Side-chain variants of a minibinder against a BLUF domain-containing protein

The target is a BLUF domain-containing protein from Aureimonas.

Target sequence: MLIRLTYASLLAHDCGPTCINDIVALSAPANQSRGITGVLAVDGERVLQILEGPKEAVVQLYEHIRKDDRHHGVVELDRAIIKAPHFEAWGMVKRSMADAVMLSETL

Starting binder sequence: PSMEEIIMRILDKMHSFRIPLVEAGDPEGLKLLKWLHSIMKNLHKFAKEQGVSEKNLKEMERKIKDVEDIIKALQ

Every structure and every effect on binding described here is computed, and none has been measured.

The first candidate carries two mutations in the binder's second helix, Trp35 to Leu and Ile39 to Ser. Predicted affinity decreases. Trp35 hydrogen bonds to target Asp43 and lies against Arg46, Val47, Leu48 and Met97, whereas the smaller leucine has no side-chain hydrogen bond donor and reaches only Arg46. Ser39 gives up the isoleucine's contact with target Met97. Either mutation could be responsible, and the starting design remains the baseline.

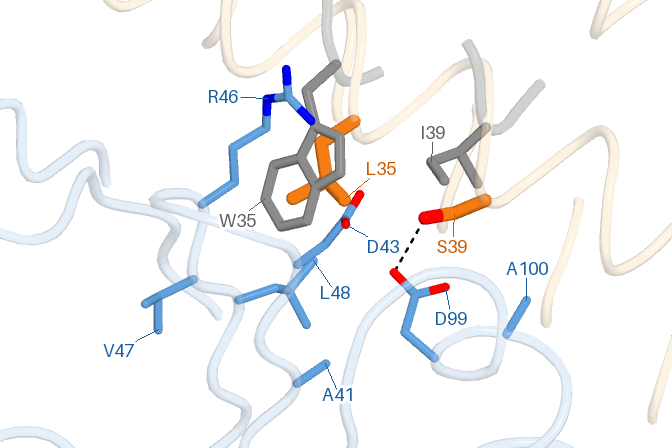
Trp35 to Leu and Ile39 to Ser, with old side chains in gray, new ones in orange, and target residues including Asp43, Arg46 and Leu48 in blue. Throughout, dashed lines are the polar contacts of just the one model drawn; a bond that most other predictions lack is treated as absent in the text.

Lys31 to Glu, also in the second helix, is predicted to bind better. Both side chains rest on target Leu10, but the salt bridge switches from target Glu45 to target Arg46. That arginine also touches binder Leu32 and Trp35, so pairing with it may steady a patch the binder already uses. Glu31 joins the baseline.

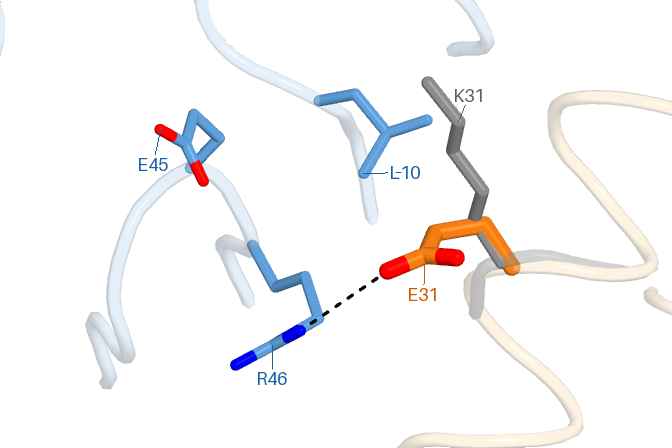
Lys31 to Glu beside target Leu10, Glu45 and Arg46.

With Lys13 to Asn in the first helix, predicted affinity decreases sharply. The lysine forms a salt bridge with target Asp78 and leans on Val101. Asparagine is shorter and neutral, so it probably does neither job, though this candidate cannot be placed reliably on the target. Lys13 stays.

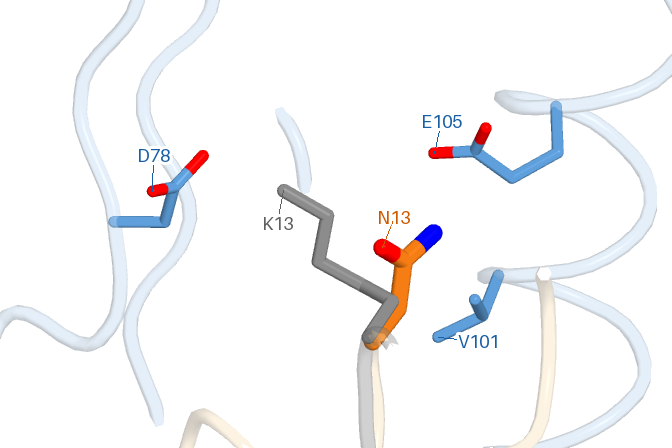
Lys13 to Asn overlaid on the baseline pose, with target Asp78, Val101 and Glu105.

Ile10 to Ser, a turn earlier in that helix, has a positive predicted effect. Isoleucine touches target Val101 and Met102, and serine keeps only Met102. Elsewhere, however, binder Pro1 gains contact with target Thr106, binder Arg9 with target Glu105, and binder Leu43 with target Met102. A smaller side chain may let the surrounding binder surface settle against the target helix. Ser10 is carried forward.

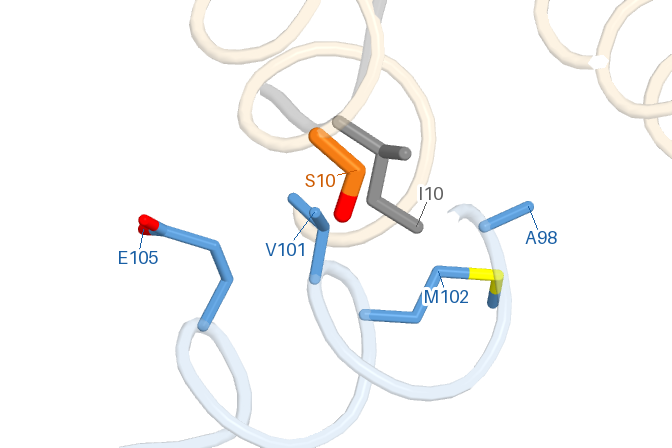
Ile10 to Ser facing target Ala98, Val101, Met102 and Glu105.

Next door, Arg9 to Lys leaves predicted affinity about the same. Both long, positive side chains lie against target Glu105, which may explain why they seem interchangeable. Binder Leu43 loses its contact with target Met102 at no evident cost. The baseline keeps Arg9.

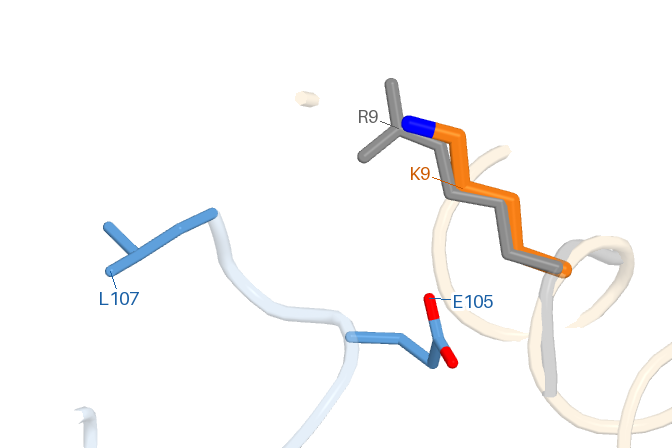
Arg9 to Lys near target Glu105 and Leu107.

Pro20 to Trp, late in the first helix, is predicted to bind far worse. Proline sits against target Leu77, and no dependable binding arrangement emerges with tryptophan. The bulky indole may not fit against the target strand, or removing proline may change the helix's local shape. The mutation is dropped.

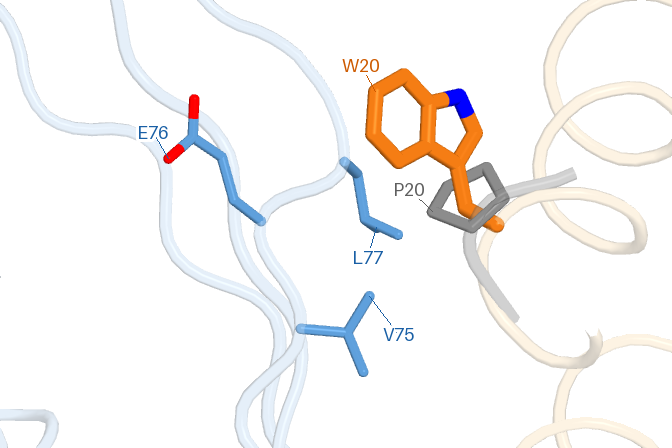
Pro20 to Trp alongside target Val75, Glu76 and Leu77.

Ser10 to Met returns to the middle of the first helix, and its predicted effect is strongly negative. Methionine reaches target Ala98 and Val101 as well as Met102, yet the contacts that binder Pro1, Arg9 and Leu43 gained with serine all disappear. A large residue here seems to prop the surfaces apart, so one side chain can touch more of the target while the overall fit suffers. Ser10 stays.

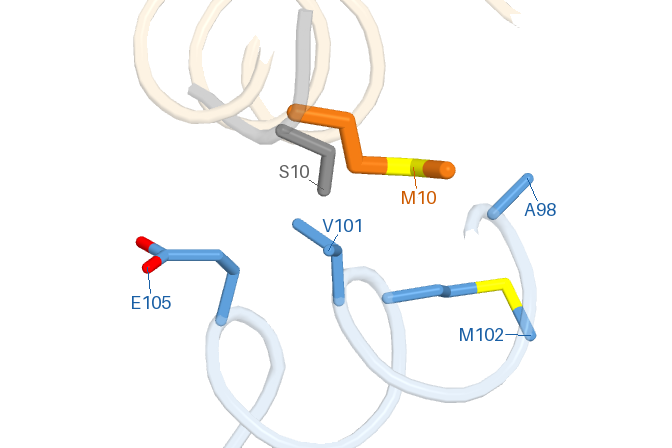
Ser10 to Met with target Ala98, Val101, Met102 and Glu105.

For Ala24 to Pro, at the end of the first helix, predicted affinity decreases greatly. Alanine touches target Val75, while proline has no lasting target contact. The interface also shifts: binder Pro20 picks up target Val75, binder Glu28 hydrogen bonds to the backbone of target Gly73, and binder Pro1 leaves target Thr106. Proline lacks the backbone NH used in helical hydrogen bonding, so a distorted helix end is a plausible cause. Ala24 is retained.

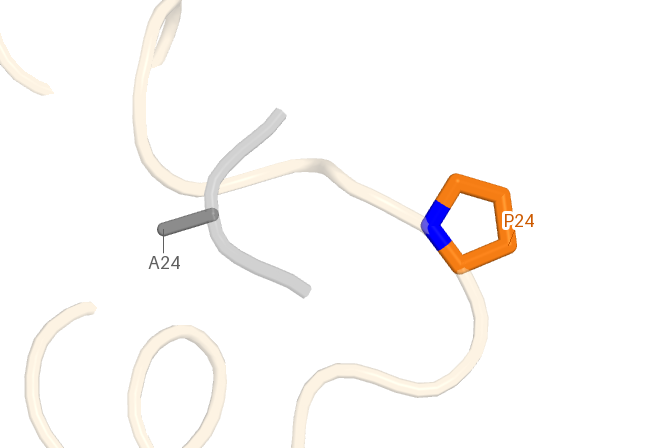
Ala24 to Pro, with the baseline binder overlaid on the candidate's pose.

The next candidate combines His15 to Tyr in the first helix with Ile39 to Ser in the second, and predicted affinity increases. Neither residue at position 15 holds a target contact. Ile39 touches target Met97 and Ala98, and serine keeps only Met97. Meanwhile binder Trp35 gains target Ala41, binder Leu43 gains target Ala98, and binder Glu31 adds packing against target Arg46. Less bulk at 39 may let the second helix sit closer, but the contributions of the two mutations cannot be separated. Both enter the baseline.

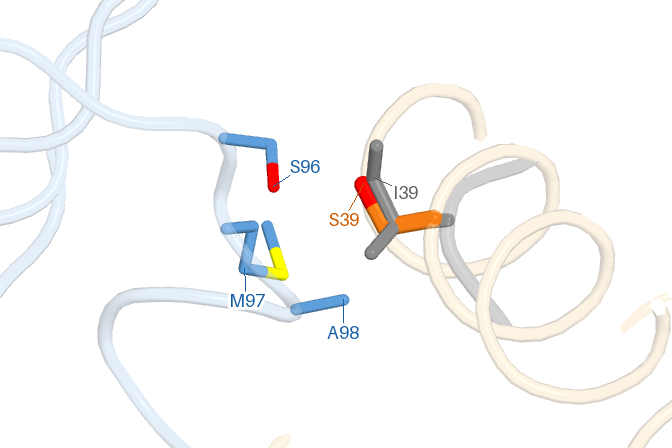
Ile39 to Ser near target Ser96, Met97 and Ala98.

Trp35 to Gln, in the second helix, is predicted to bind much worse. In the baseline, the indole spans target Ala41, Asp43, Arg46, Val47, Leu48 and Met97 and hydrogen bonds to Asp43. With glutamine, the binder's placement becomes uncertain. Glutamine can also donate a hydrogen bond, so the broad ring surface is probably what it lacks. This also makes the loss of tryptophan the likelier problem in the first candidate. Trp35 stays.

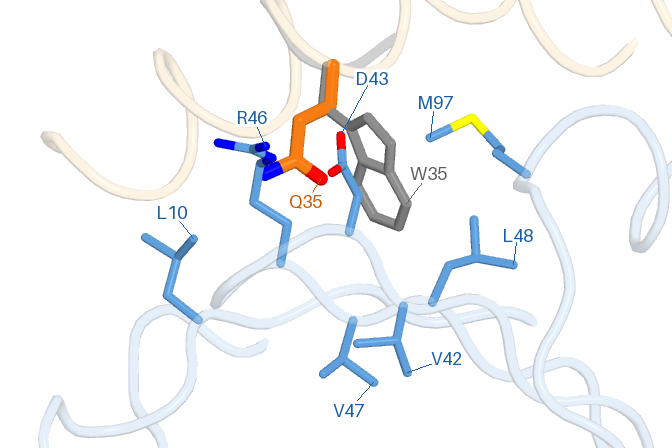
Trp35 to Gln overlaid on the baseline pose, with target residues including Asp43, Arg46, Leu48 and Met97.

Pairing Ser10 to Thr in the first helix with Leu43 to Phe in the second has a neutral predicted effect. Threonine touches target Val101 in addition to Met102, phenylalanine covers target Ala98 and Met102 just as leucine does, and binder Pro1 loses target Thr106. Threonine is still fairly small, which fits the pattern at position 10, although the two mutations could be offsetting each other. Neither is kept.

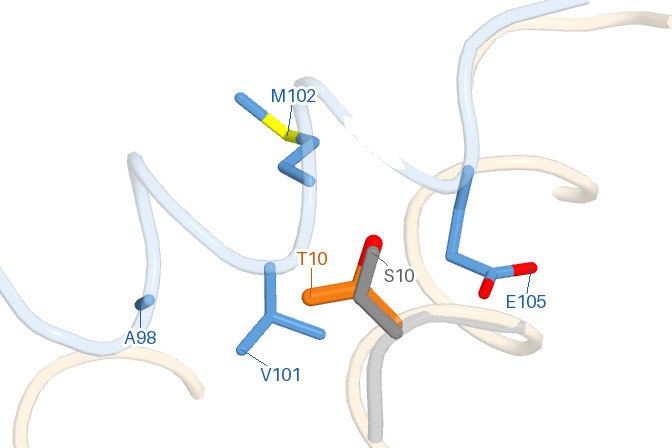
Ser10 to Thr beside target Ala98, Val101, Met102 and Glu105.

Glu28 to Tyr, at the start of the second helix, is predicted to bind about as well as the baseline. Tyrosine lies against the same target residues, Leu10, His72 and Gly73, without the glutamate's hydrogen bond to His72. Either that bond adds little or the ring makes up for it. Glu28 remains.

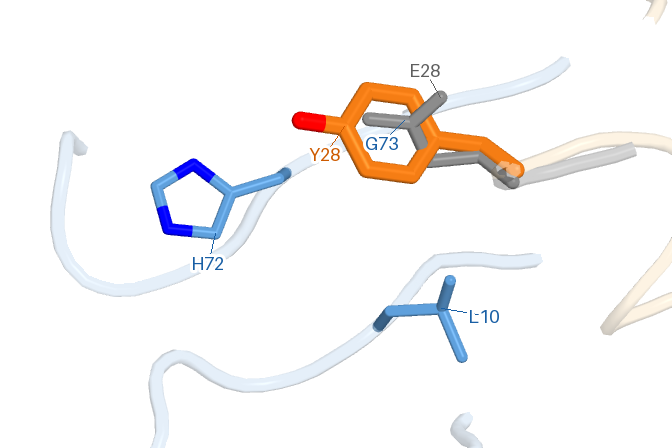
Glu28 to Tyr with target Leu10, His72 and Gly73.

In the third helix, Lys55 to Glu leaves predicted affinity essentially unchanged. Neither side chain engages the target consistently, so unlike at position 31, the reversed charge has no apparent partner across the interface. The baseline is unchanged.

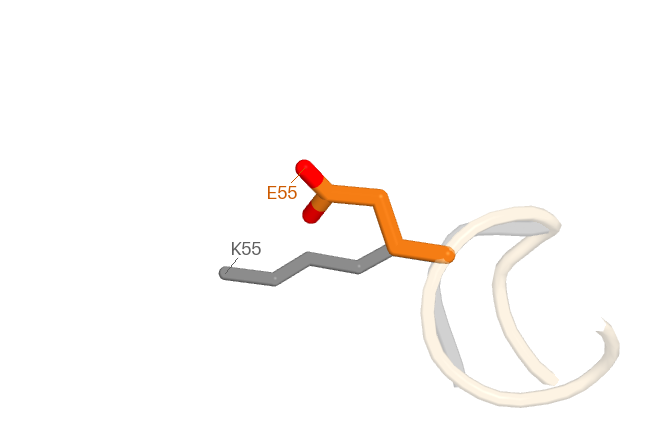
Lys55 to Glu on the binder.

Leu36 to Arg, in the second helix, has a strongly negative predicted effect. Leucine only grazes target Met97, yet the arginine candidate has no trustworthy bound position. So slight a contact does not explain the result. The nearby target surface is largely nonpolar, and a long, charged side chain may be buried there without a partner or may upset the binder's own core. Leu36 is kept.

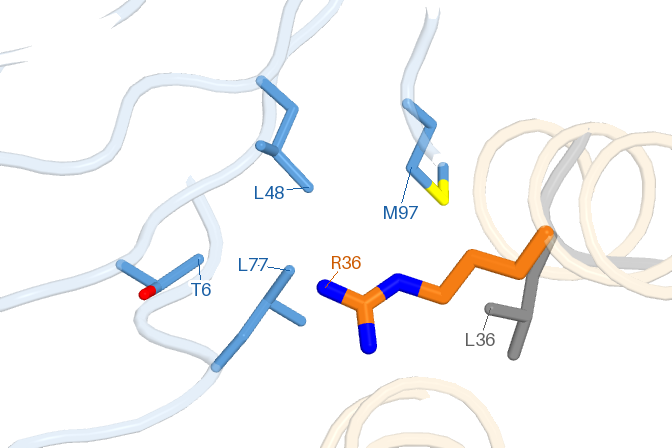
Leu36 to Arg overlaid on the baseline pose, with target Thr6, Leu48, Leu77 and Met97.

Further along that helix, Phe46 to Thr makes no real difference to predicted affinity. The phenyl ring touches target Met102, and the shorter threonine loses that contact. It may be dispensable because binder Ile6, Ser10 and Leu43 also cover that methionine. The baseline retains Phe46.

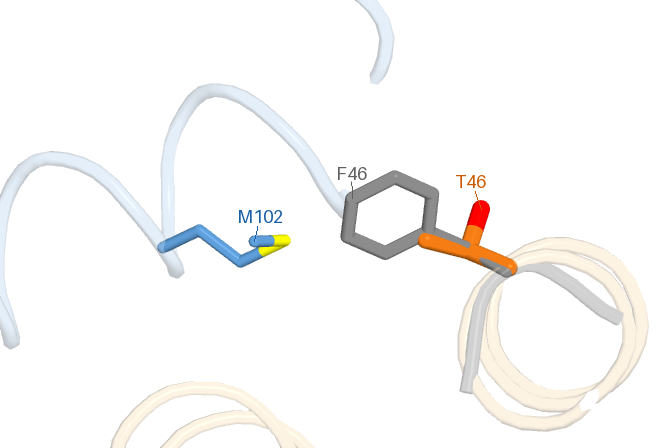
Phe46 to Thr near target Met102.

With Met14 to Tyr in the first helix and Trp35 to Lys in the second, predicted affinity decreases steeply. Met14 normally lies on target Met97, Ala98 and Val101, while Trp35 links Met97 to the target strands around Asp43 and Arg46. The new complex is too uncertain to assign contacts. Losing the indole could be enough, judging from the glutamine candidate, so this says little about tyrosine at 14. Both mutations are discarded.

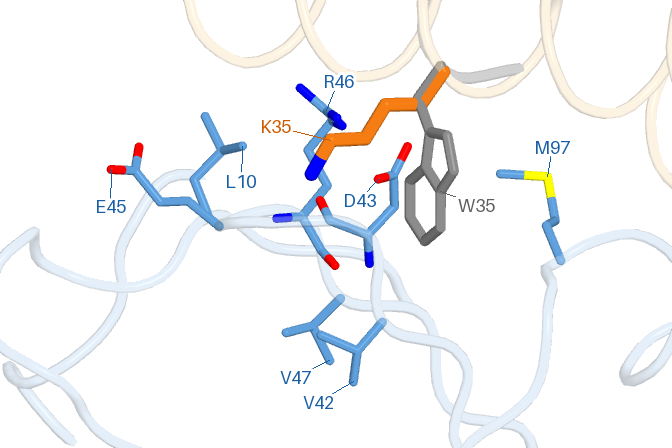
Trp35 to Lys overlaid on the baseline pose, with target residues including Asp43, Glu45, Arg46 and Met97.

Asn42 to Asp, in the second helix, is neutral for predicted binding. The side chains are nearly the same shape and neither stays in touch with the target, so the added charge probably matters little to the interface. Asn42 stays.

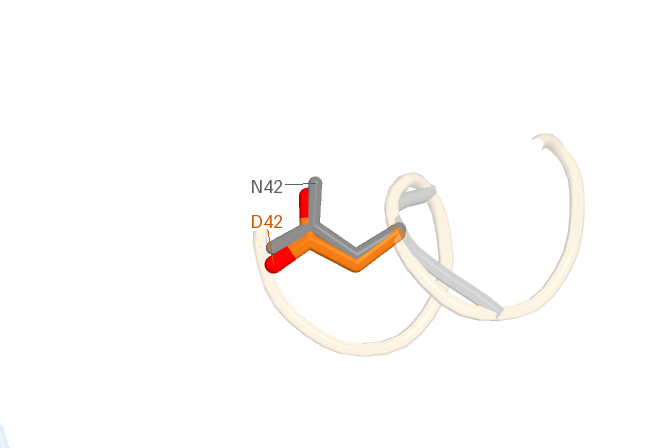
Asn42 to Asp on the binder.

A candidate with Met14 to Glu in the first helix and Leu32 to Phe in the second is predicted to bind far worse. Met14 covers nonpolar target Met97, Ala98 and Val101, and Leu32 fits against target Ala8, Ser9, Leu10 and Arg46. No reliable placement is found after the mutations. Glutamate may bring a charge onto a greasy patch, and phenylalanine may crowd a site sized for leucine, but neither is tested alone. The baseline stands.

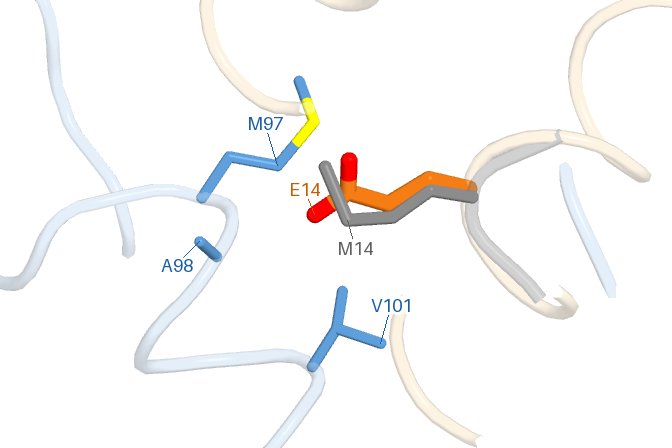
Met14 to Glu overlaid on the baseline pose, with target Met97, Ala98 and Val101.

The best design in the series carries Ile10 to Ser, His15 to Tyr, Lys31 to Glu and Ile39 to Ser, and it is predicted to bind far better than the starting design.

Final binder sequence: PSMEEIIMRSLDKMYSFRIPLVEAGDPEGLELLKWLHSSMKNLHKFAKEQGVSEKNLKEMERKIKDVEDIIKALQ

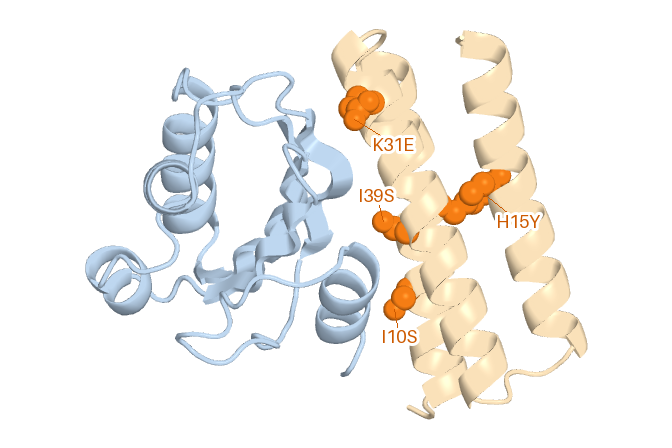
The whole final complex, with the target in pale blue, the binder in pale orange and the side chains that differ from the start as orange spheres.

The predictions favor a binder that lays its first two helices across the target's strands and the helix running from Met97 to Glu105. On the binder's second helix, they favor tryptophan at 35, whose broad ring also hydrogen bonds to target Asp43. Every candidate that replaces it is predicted to bind worse. Glutamate at 31, paired with target Arg46, is preferred to lysine, and the best design keeps leucines at 32 and 36. On the first helix, the predictions favor a long, positive side chain at 13 to reach target Asp78. Binder Met14, Phe17, Pro20, Leu21 and Ala24 form a nonpolar face over target Val75, Leu77, Met97, Ala98 and Val101, although Phe17 and Leu21 are never varied and Met14 changes only in pairs.

Facing the target helix, the predictions favor a small residue at binder position 10, and possibly at 39, where serine's benefit cannot be separated from that of Tyr15. Binder positions 9, 28, 42, 46 and 55 tolerate the substitutions tried, as does 43 in a paired change. The changes to avoid are bulk at 10 or 20, a short neutral residue at 13, proline at 24, loss of the ring at 35 and arginine at 36. A negative charge at 14 together with a larger residue at 32 is also disfavored.